The target is the plasmid maintenance system killer protein from Leptolyngbyaceae: MIRSFKTKALKVWWEGTQEEPPKDKAMKLPQKAVKKLKAILKSLNTVRSFEELKDTFSANSYSFQKYKERGSDWWEIRVSGNYRLLFHFNSATADVTGIEYTDETH

The starting design is a 63-residue minibinder: LERLRRIVFRLLIAEVRRAARRARERRGEEGGEDDDDFDDEVVEAMERAVDALRRVDRLLAAA

Modelled complex:
């Protein structure tokens, strides 16, 4: 379940209606990726275990993998092109925290 | 009731995976950009799966 965001524009958008794309030009989110991003976040808010997280994002297009640069239990999911969604997942509580939209991954 | 949720989850994820397979078949077997695996059918299947799980979770919480 989602508990916090690092990217404020994404937090504002998620807490709103999601009928419009996030308004932050710095996110550079293509229109076709807005639906994907919404679906990814809805799934992160629904999963109850690491097994469910892994199964939900098992398709190769997500490129679901550890993001080692932030330490243990940080993960990345590919949204579009070079952009990734980074987050921490607590396997004991299923809490998703620190969600960040970024292109700074390798 | 948690057993029921796990069964429902597995069925819904299988549906999402079938949609992803159909999307790849529409593009052929060539590896395209990874974004092509997220066509509208795949996104809609995932949203339906999540909405169904949320309904199940509400029912379990009321029980």
């Amino acid at each position: 379940m989602i508990r916090s965001f690092k990217t404020k524009a994404l937090k504002v958008w998620w807490e709103g209606t999601q009928e419009e794309p996030p308004k932050d030009k710095a996110m550079k989110l293509p229109q076709k990726a807005v639906k994907k991003l919404k679906a990814i976040l809805k799934s992160l808010n629904t999963v109850r275990s690491f097994e469910e997280l892994k199964d939900t994002f098992s398709a190769n297009s997500y490129s679901f993998q550890k993001y080692k640069e932030r330490g243990s239990d940080w993960w990345e999911i590919r949204v579009s092109g070079n952009y990734r969604l980074l987050f921490h997942f607590n396997s004991a509580t299923a809490d998703v925290t620190g969600i960040e939209y970024t292109d700074e991954t390798h | 009731l948690e057993r029921l949720r796990r069964i429902v989850f597995r069925l819904l994820i299988a549906e999402v995976r079938r949609a992803a397979r159909r999307a790849r078949e529409r593009r052929g077997e060539e590896g395209g950009e990874d974004d092509d695996d997220f066509d509208d059918e795949v996104v809609e299947a995932m949203e339906r799966a999540v909405d169904a799980l949320r309904r199940v979770d509400r029912l379990l919480a009321a029980a």

The site is largely helical. Target Lys35, Lys36, Lys42, Arg48 and Arg78 supply positive charge, Glu52 and Asp55 supply negative charge, and Ala39, Ser43, Thr46, Thr56 and Tyr62 offer surface to pack against. The binder meets it with two helices joined by an acidic loop.

All structures here are modelled, and every effect on binding is judged by computation rather than measured. Each round mutates the binder and compares the result with the reference, the best design so far.

## Round 1: M46H+E47L

In the second helix, Met46 packs against target Ala39, Thr56 and Tyr62, while Glu47 only grazes target Lys38, Ala39 and Lys42. Predicted binding is improved, and this design becomes the reference.

His46 packs against target Ala39, Phe57 and Tyr62 and hydrogen-bonds to Ser43 and Tyr62. Leu47 lies against target Lys35, Lys38 and Ala39. Histidine probably suits a partly polar pocket, and leucine can cover the hydrocarbon stems of lysines, though their contributions cannot be separated.

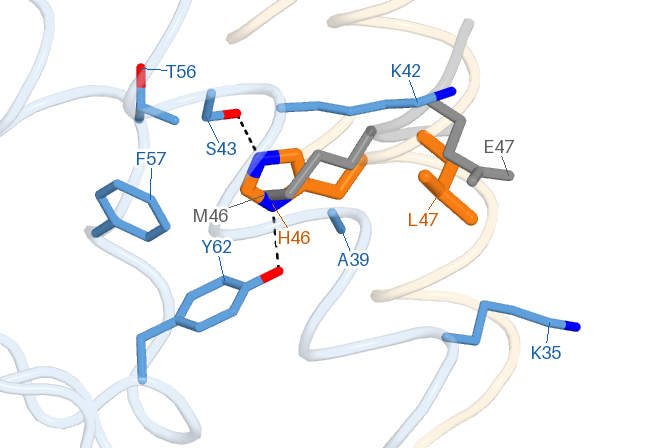
M46H+E47L near target Ala39, Ser43 and Tyr62, with old side chains gray, new ones orange and target residues blue. Each close-up shows one of several predicted models, with close polar atoms joined by dashes; the text counts only contacts that most of the models share.

## Round 2: E30T+D40S

Glu30, in the first helix, has no stable target contact, and Asp40, in the second, brushes target Lys32. Predicted binding is unchanged, so the reference stays. Neither new residue engages the target, suggesting that these positions contribute little.

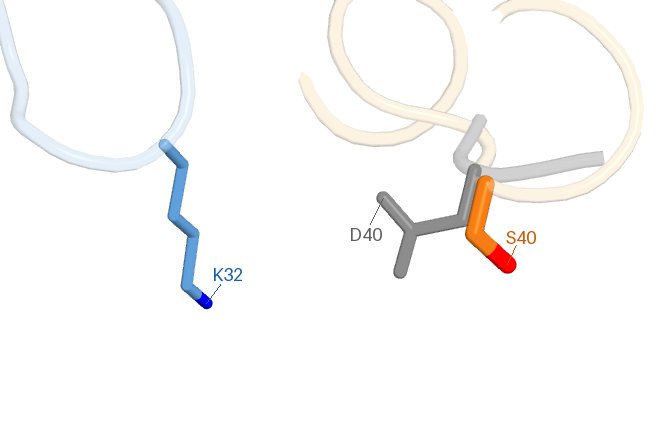
D40S beside target Lys32.

## Round 3: D40M+E44D

Asp40 lies at the edge of target Lys32, while Glu44 packs against target Lys35 and forms a salt bridge with it. The predicted effect is neutral, and neither mutation is kept.

Asp44 retains the bridge and Met40 takes up the packing on that lysine, so the changes may offset each other. Elsewhere, binder Glu2 loses its bridge to target Arg48.

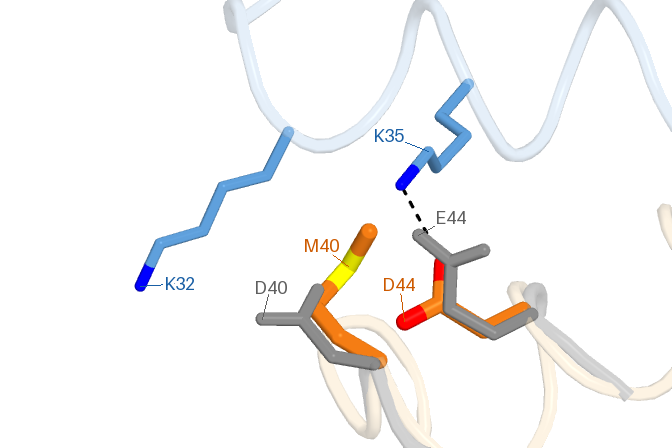
E44D and D40M near target Lys32 and Lys35.

## Round 4: D40E+L47F

Asp40 makes only its glancing contact with target Lys32, whereas Leu47 rests on target Lys35, Lys38 and Ala39. Predicted binding is reduced, and the reference holds.

Glu40 makes no lasting contact, and Phe47 touches the same residues as leucine. The contacts do not explain the loss, although a rigid ring may fit less comfortably.

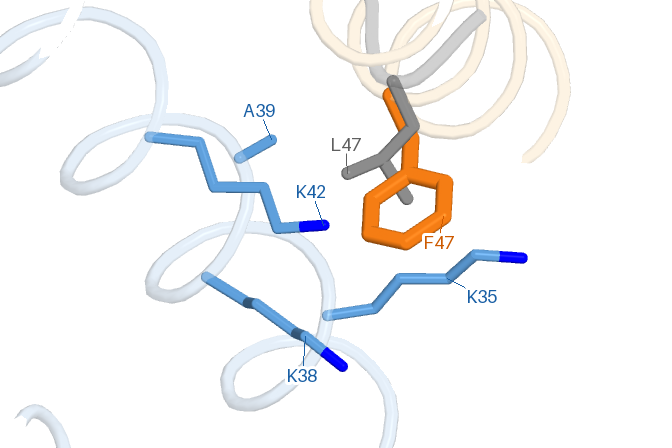
L47F with target Lys35, Lys38, Ala39 and Lys42.

## Round 5: R5A+F38I+V43K

Arg5, in the first helix, hydrogen-bonds to the backbone of target Thr46, forms a salt bridge with Glu52 and packs against Arg48 despite their like charges. Binder Phe38, in the loop, contacts target Lys32, Ala33 and Ser80, and binder Val43 sits on target Lys35 and Lys36.

The predicted effect is strongly negative, and the mutations are dropped. The model cannot place this binder reliably, so any explanation is tentative. Alanine cannot make arginine's polar contacts, and Lys43 would bring positive charge toward the target's lysines.

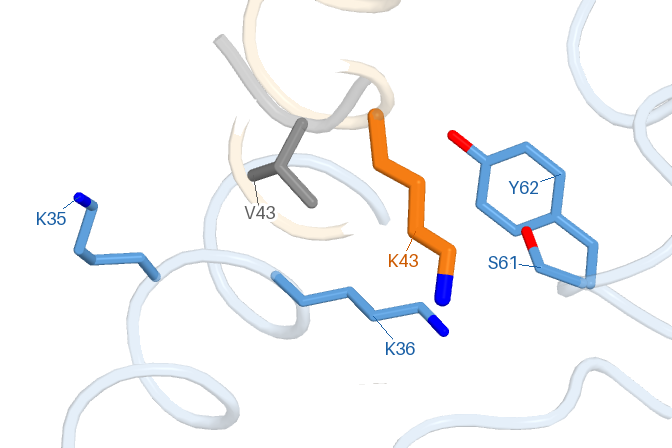
V43K with target Lys35, Lys36, Ser61 and Tyr62.

## Round 6: F9E+E30L

Phe9, in the first helix, packs against target Glu52 and Asp55, while Glu30 makes no persistent contact. Predicted binding is reduced, so both mutations are discarded.

Leu30 stays off the target. Glu9 still touches target Glu52 but puts negative charge near Asp55, a likely penalty. Binder Arg6 and Arg10 gain salt bridges to target Glu51, while binder Glu2 loses its bridge to target Arg48.

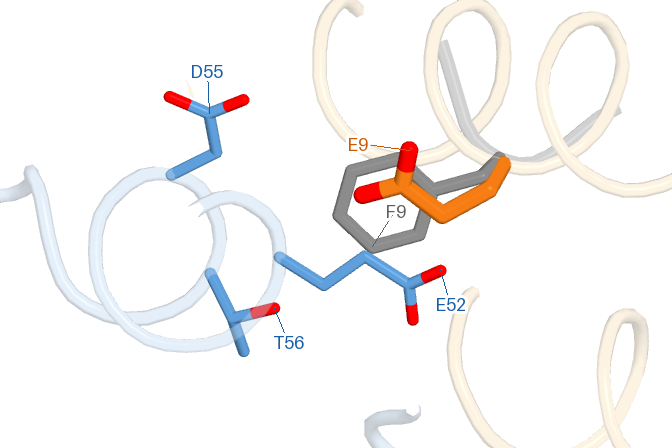
F9E near target Glu52, Asp55 and Thr56.

## Round 7: V43I+R54E

In the second helix, Val43 contacts target Lys35 and Lys36, and Arg54 packs against target Thr46. The predicted effect is positive, making this the new reference.

Ile43 covers the same lysines with a slightly larger side chain. Glu54 forms a salt bridge with target Lys42, which lay close to the like-charged arginine in the starting design. Charge reversal is a plausible reason for the gain, but the isoleucine may share the credit.

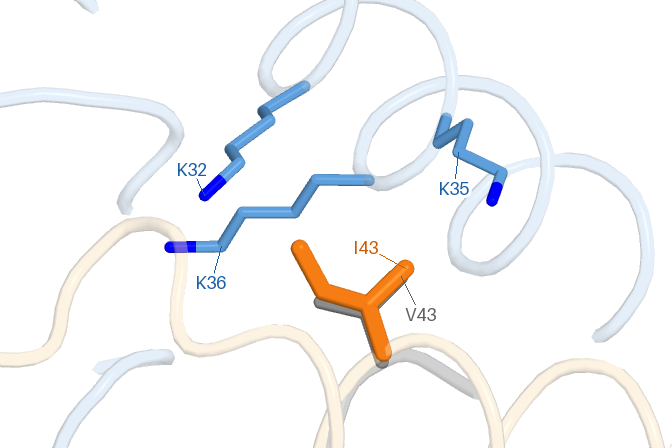
V43I beside target Lys32, Lys35 and Lys36.

## Round 8: I13V+R24K+H46F

In the first helix, Ile13 packs against target Asp55 and Thr56, and Arg24 skims target Asn60. Binder His46 sits among target Ala39, Phe57 and Tyr62, hydrogen-bonding to Ser43 and Tyr62. Predicted binding is reduced, and the reference is retained.

Val13 hardly reaches its neighbours, and Lys24 loses contact. Phe46 packs against target Thr56, Phe57, Asn60 and Tyr62 but cannot replace histidine's hydrogen bonds. Both the looser packing at 13 and the lost polarity at 46 could matter.

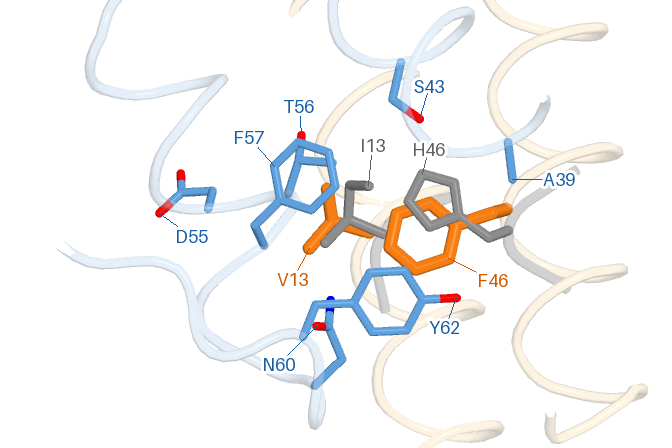
H46F and I13V near target Ser43, Asp55, Thr56, Phe57 and Tyr62.

## Round 9: R5G+F38Y

Arg5 engages target Thr46, Arg48 and Glu52, while Phe38 lies against target Lys32, Ala33, Lys36 and Ser80. Predicted binding is sharply reduced, and neither mutation is carried forward.

Gly5 leaves the interface, and Tyr38 keeps only target Lys32 and Ala33. Binder Phe9 also slips off target Asp55. Losing arginine's network is a likely cause, perhaps compounded by glycine's tendency to destabilize helices.

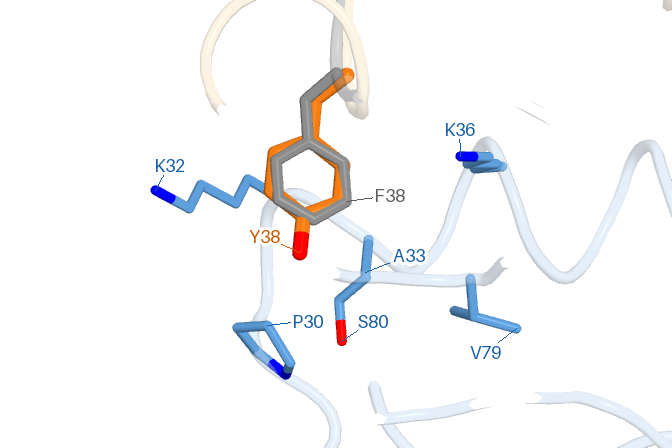
F38Y with target Lys32, Ala33, Lys36 and Ser80.

## Round 10: D36G+F38D

In the loop, Asp36 lightly touches target Ser61, and Phe38 packs against target Lys32, Ala33, Lys36 and Ser80. Predicted binding is essentially unchanged, so the reference stands.

Gly36 makes a backbone hydrogen bond to target Arg78. Asp38 forms a salt bridge with target Lys36 and hydrogen bonds with Lys32 and Ser61. Meanwhile, binder Asp34 and Asp37 lose their bridges to target Arg78. The loop seems to trade one set of contacts for another of similar value.

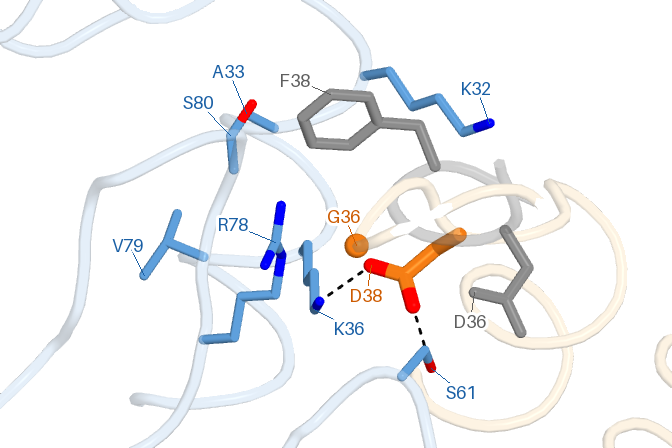
F38D and D36G near target Lys32, Lys36, Ser61 and Arg78.

## Round 11: L47V+E54D

Leu47 packs against target Lys38 and Ala39, and Glu54 pairs with target Lys42. The predicted effect is negative, and the pair is set aside.

Val47 only grazes target Lys35 and Ala39, while Asp54 loses the salt bridge. Each mutation keeps the chemistry but shortens the side chain, suggesting that reach matters at one or both positions.

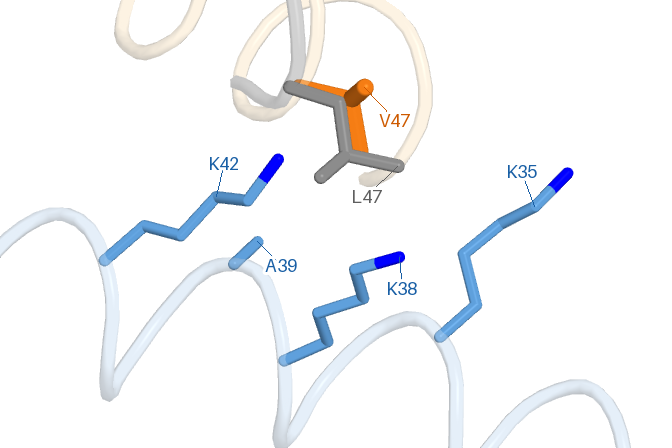
L47V beside target Lys35, Lys38, Ala39 and Lys42.

## Round 12: R24K+L53F

Arg24 just reaches target Asn60, and Leu53, in the second helix, rests on target Thr46. Predicted binding is reduced, leaving the reference in place.

Lys24 again loses contact, and Phe53 still packs against target Thr46. The ring finds no new partner, but the contacts leave the cause of the loss unclear.

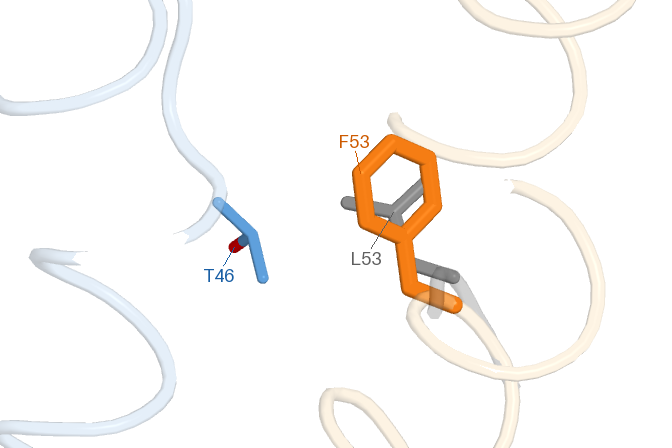
L53F next to target Thr46.

## Round 13: E33N+D37Y

In the loop, Glu33 hydrogen-bonds to target Ser63. Binder Asp37 forms salt bridges with target Lys36 and Arg78 and also contacts Ser80 and Gly81. The predicted effect is neutral, and the mutations are not adopted.

Asn33 disengages. Tyr37 keeps a backbone hydrogen bond to target Lys36, hydrogen-bonds to Arg78 and packs against Arg78, Ser80 and Gly81. This packing may compensate for the lost charge pairs.

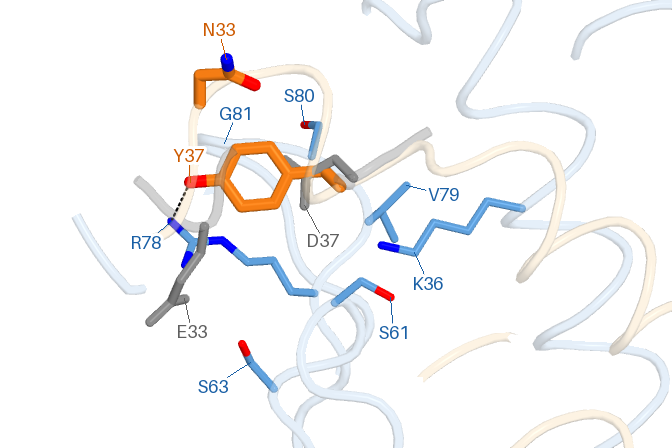
D37Y and E33N near target Lys36, Ser63, Arg78 and Ser80.

## Round 14: D34T+H46A

Asp34, in the loop, forms a salt bridge with target Arg78. Binder His46 packs and hydrogen-bonds in the pocket lined by target Ala39, Ser43, Phe57 and Tyr62. Predicted binding is reduced, so the reference remains.

Thr34 scarcely touches target Arg78, and Ala46 barely reaches target Ala39 and Tyr62. The emptied pocket is the likelier cause, since Asp34's bridge also disappears in rounds 10 and 13 without a net predicted penalty.

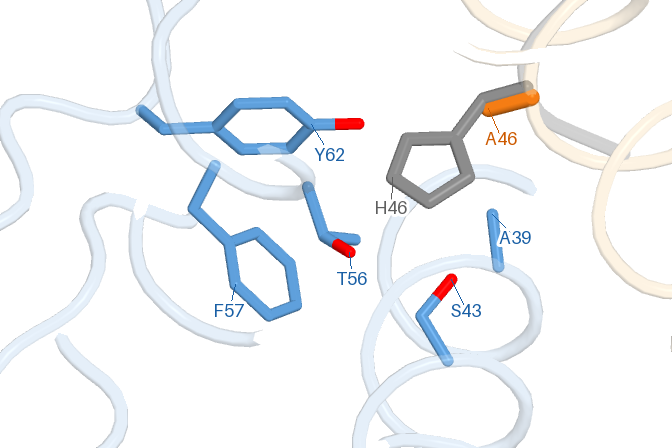
H46A with target Ala39, Ser43, Phe57 and Tyr62.

## Round 15: D34L+L47F

Asp34 pairs with target Arg78, and Leu47 lies on target Lys38 and Ala39. The predicted effect is negative, and both mutations are left behind.

Leu34 has no stable contact, while Phe47 spreads across target Lys35, Lys38, Ala39 and Lys42. Together with round 4, this suggests that phenylalanine suits the position poorly even when it touches more of the target, though it is never tested alone.

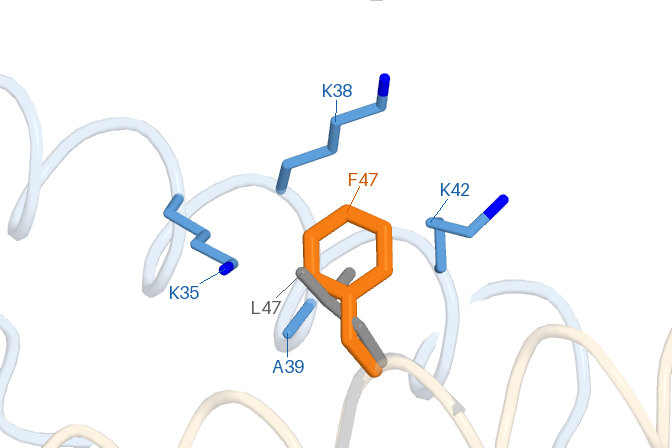
L47F against target Lys35, Lys38, Ala39 and Lys42.

## Round 16: E2D+R5I+I43V

Glu2 forms a salt bridge with target Arg48, Arg5 engages target Thr46, Arg48 and Glu52, and Ile43 covers target Lys35 and Lys36. Predicted binding is greatly reduced, and the reference is kept.

Asp2 and Val43 preserve their contacts, but Ile5 makes no steady ones. Binder Arg6 moves in on target Thr46 and Arg48 without the bridge to Glu52, and binder Phe9 loses its packing. The first helix appears to shift when Arg5 is missing.

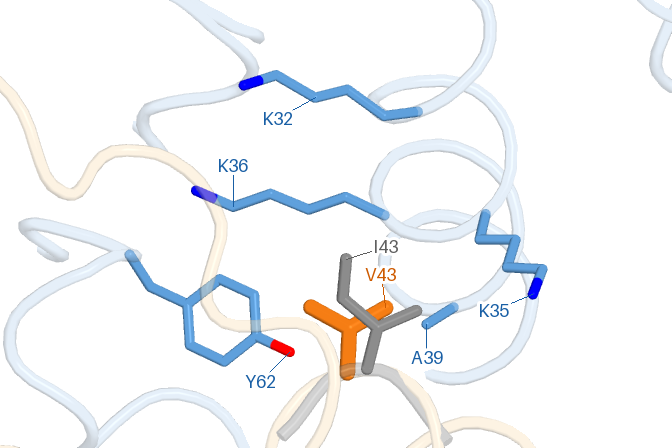
I43V near target Lys35, Lys36, Ala39 and Tyr62.

## Round 17: E15P+D36G+F38D

Glu15, in the first helix, has no regular target contact. In the loop, Asp36 brushes target Ser61, and Phe38 packs against target Lys32, Ala33, Lys36 and Ser80. Predicted binding is improved, and this design becomes the reference.

Pro15 and Asp38 make no stable contact, and Gly36 only grazes target Arg78. Elsewhere, binder Arg24 settles on target Asn60, binder Val42 on target Tyr62, and binder Asp35 makes a backbone hydrogen bond to target Arg78, while some other polar contacts are lost.

The loop mutations alone are neutral in round 10, which points to Pro15, at least in their company. Proline may bend the helix and reposition its neighbours, but that is an inference.

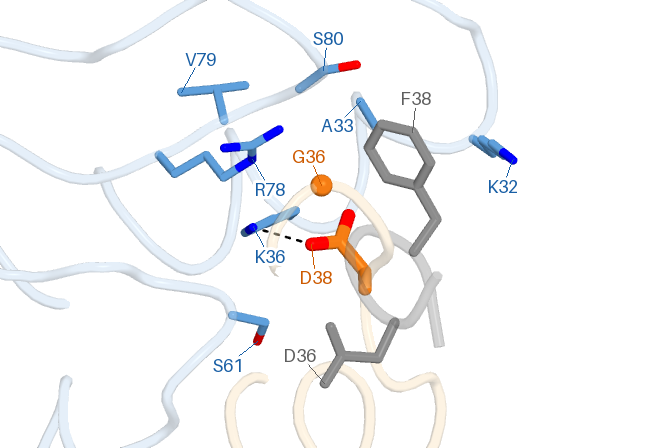
F38D and D36G with target Lys32, Lys36, Ser61 and Arg78.

## Round 18: R5Y+I13L+I43V

Arg5 holds its network with target Thr46, Arg48 and Glu52. Binder Ile13 contacts target Thr56, and binder Ile43 contacts target Lys35, Lys36 and Tyr62. The predicted effect is negative, so none of these mutations is kept.

Tyr5 packs against target Arg48 but loses the hydrogen bond and salt bridge, suggesting that bulk cannot fully replace arginine. Leu13 keeps its contact, while Val43 no longer reaches target Tyr62, which may add to the loss.

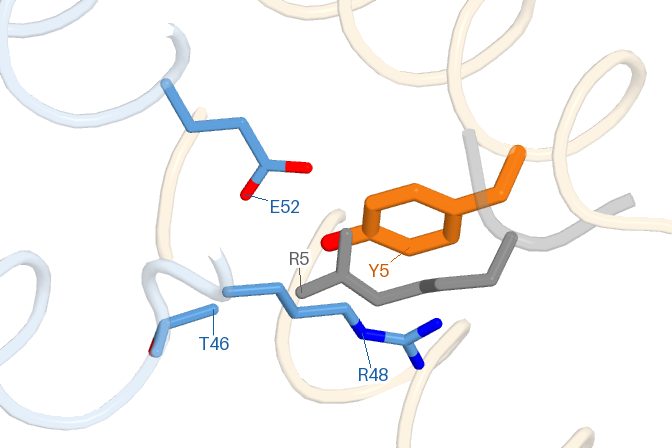
R5Y beside target Thr46, Arg48 and Glu52.

## What the target wants

The best design comes from round 17 and carries E15P+D36G+F38D+V43I+M46H+E47L+R54E. Its modelled interface is confident, and its predicted binding is greatly improved over the start.

Its sequence is: LERLRRIVFRLLIAPVRRAARRARERRGEEGGEDDGDDDDEVIEAHLRAVDALERVDRLLAAA

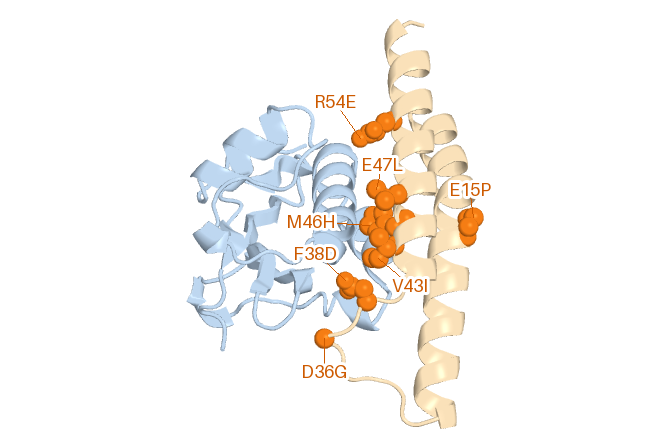
The whole final complex, with the target pale blue, the binder pale orange and side chains that differ from the start as orange spheres.

Because the mutations come in groups, individual preferences are inferred. On the first helix, the predictions favor Arg5, linking target Thr46 and Glu52, with Phe9 and Ile13 packing against target Glu52, Asp55 and Thr56.

On the second helix, they favor His46, which both fills its pocket and hydrogen-bonds to target Ser43 and Tyr62. Around it, the aliphatic Ile43, Leu47, Val50 and Leu53 cover the target surface from Lys35 to Thr46. Acidic residues pair with the target's positive charges: binder Glu44 with target Lys35, binder Asp51 and Glu54 with target Lys42, and binder Asp57 with target Arg48. The loop tolerates varied chemistry, and Pro15 is favored together with Gly36 and Asp38.

The predictions argue against replacing binder Arg5 or His46, putting an acid at 9 or a lysine at 43, shortening side chains at 13, 47 or 54, and placing phenylalanine at 47 or 53.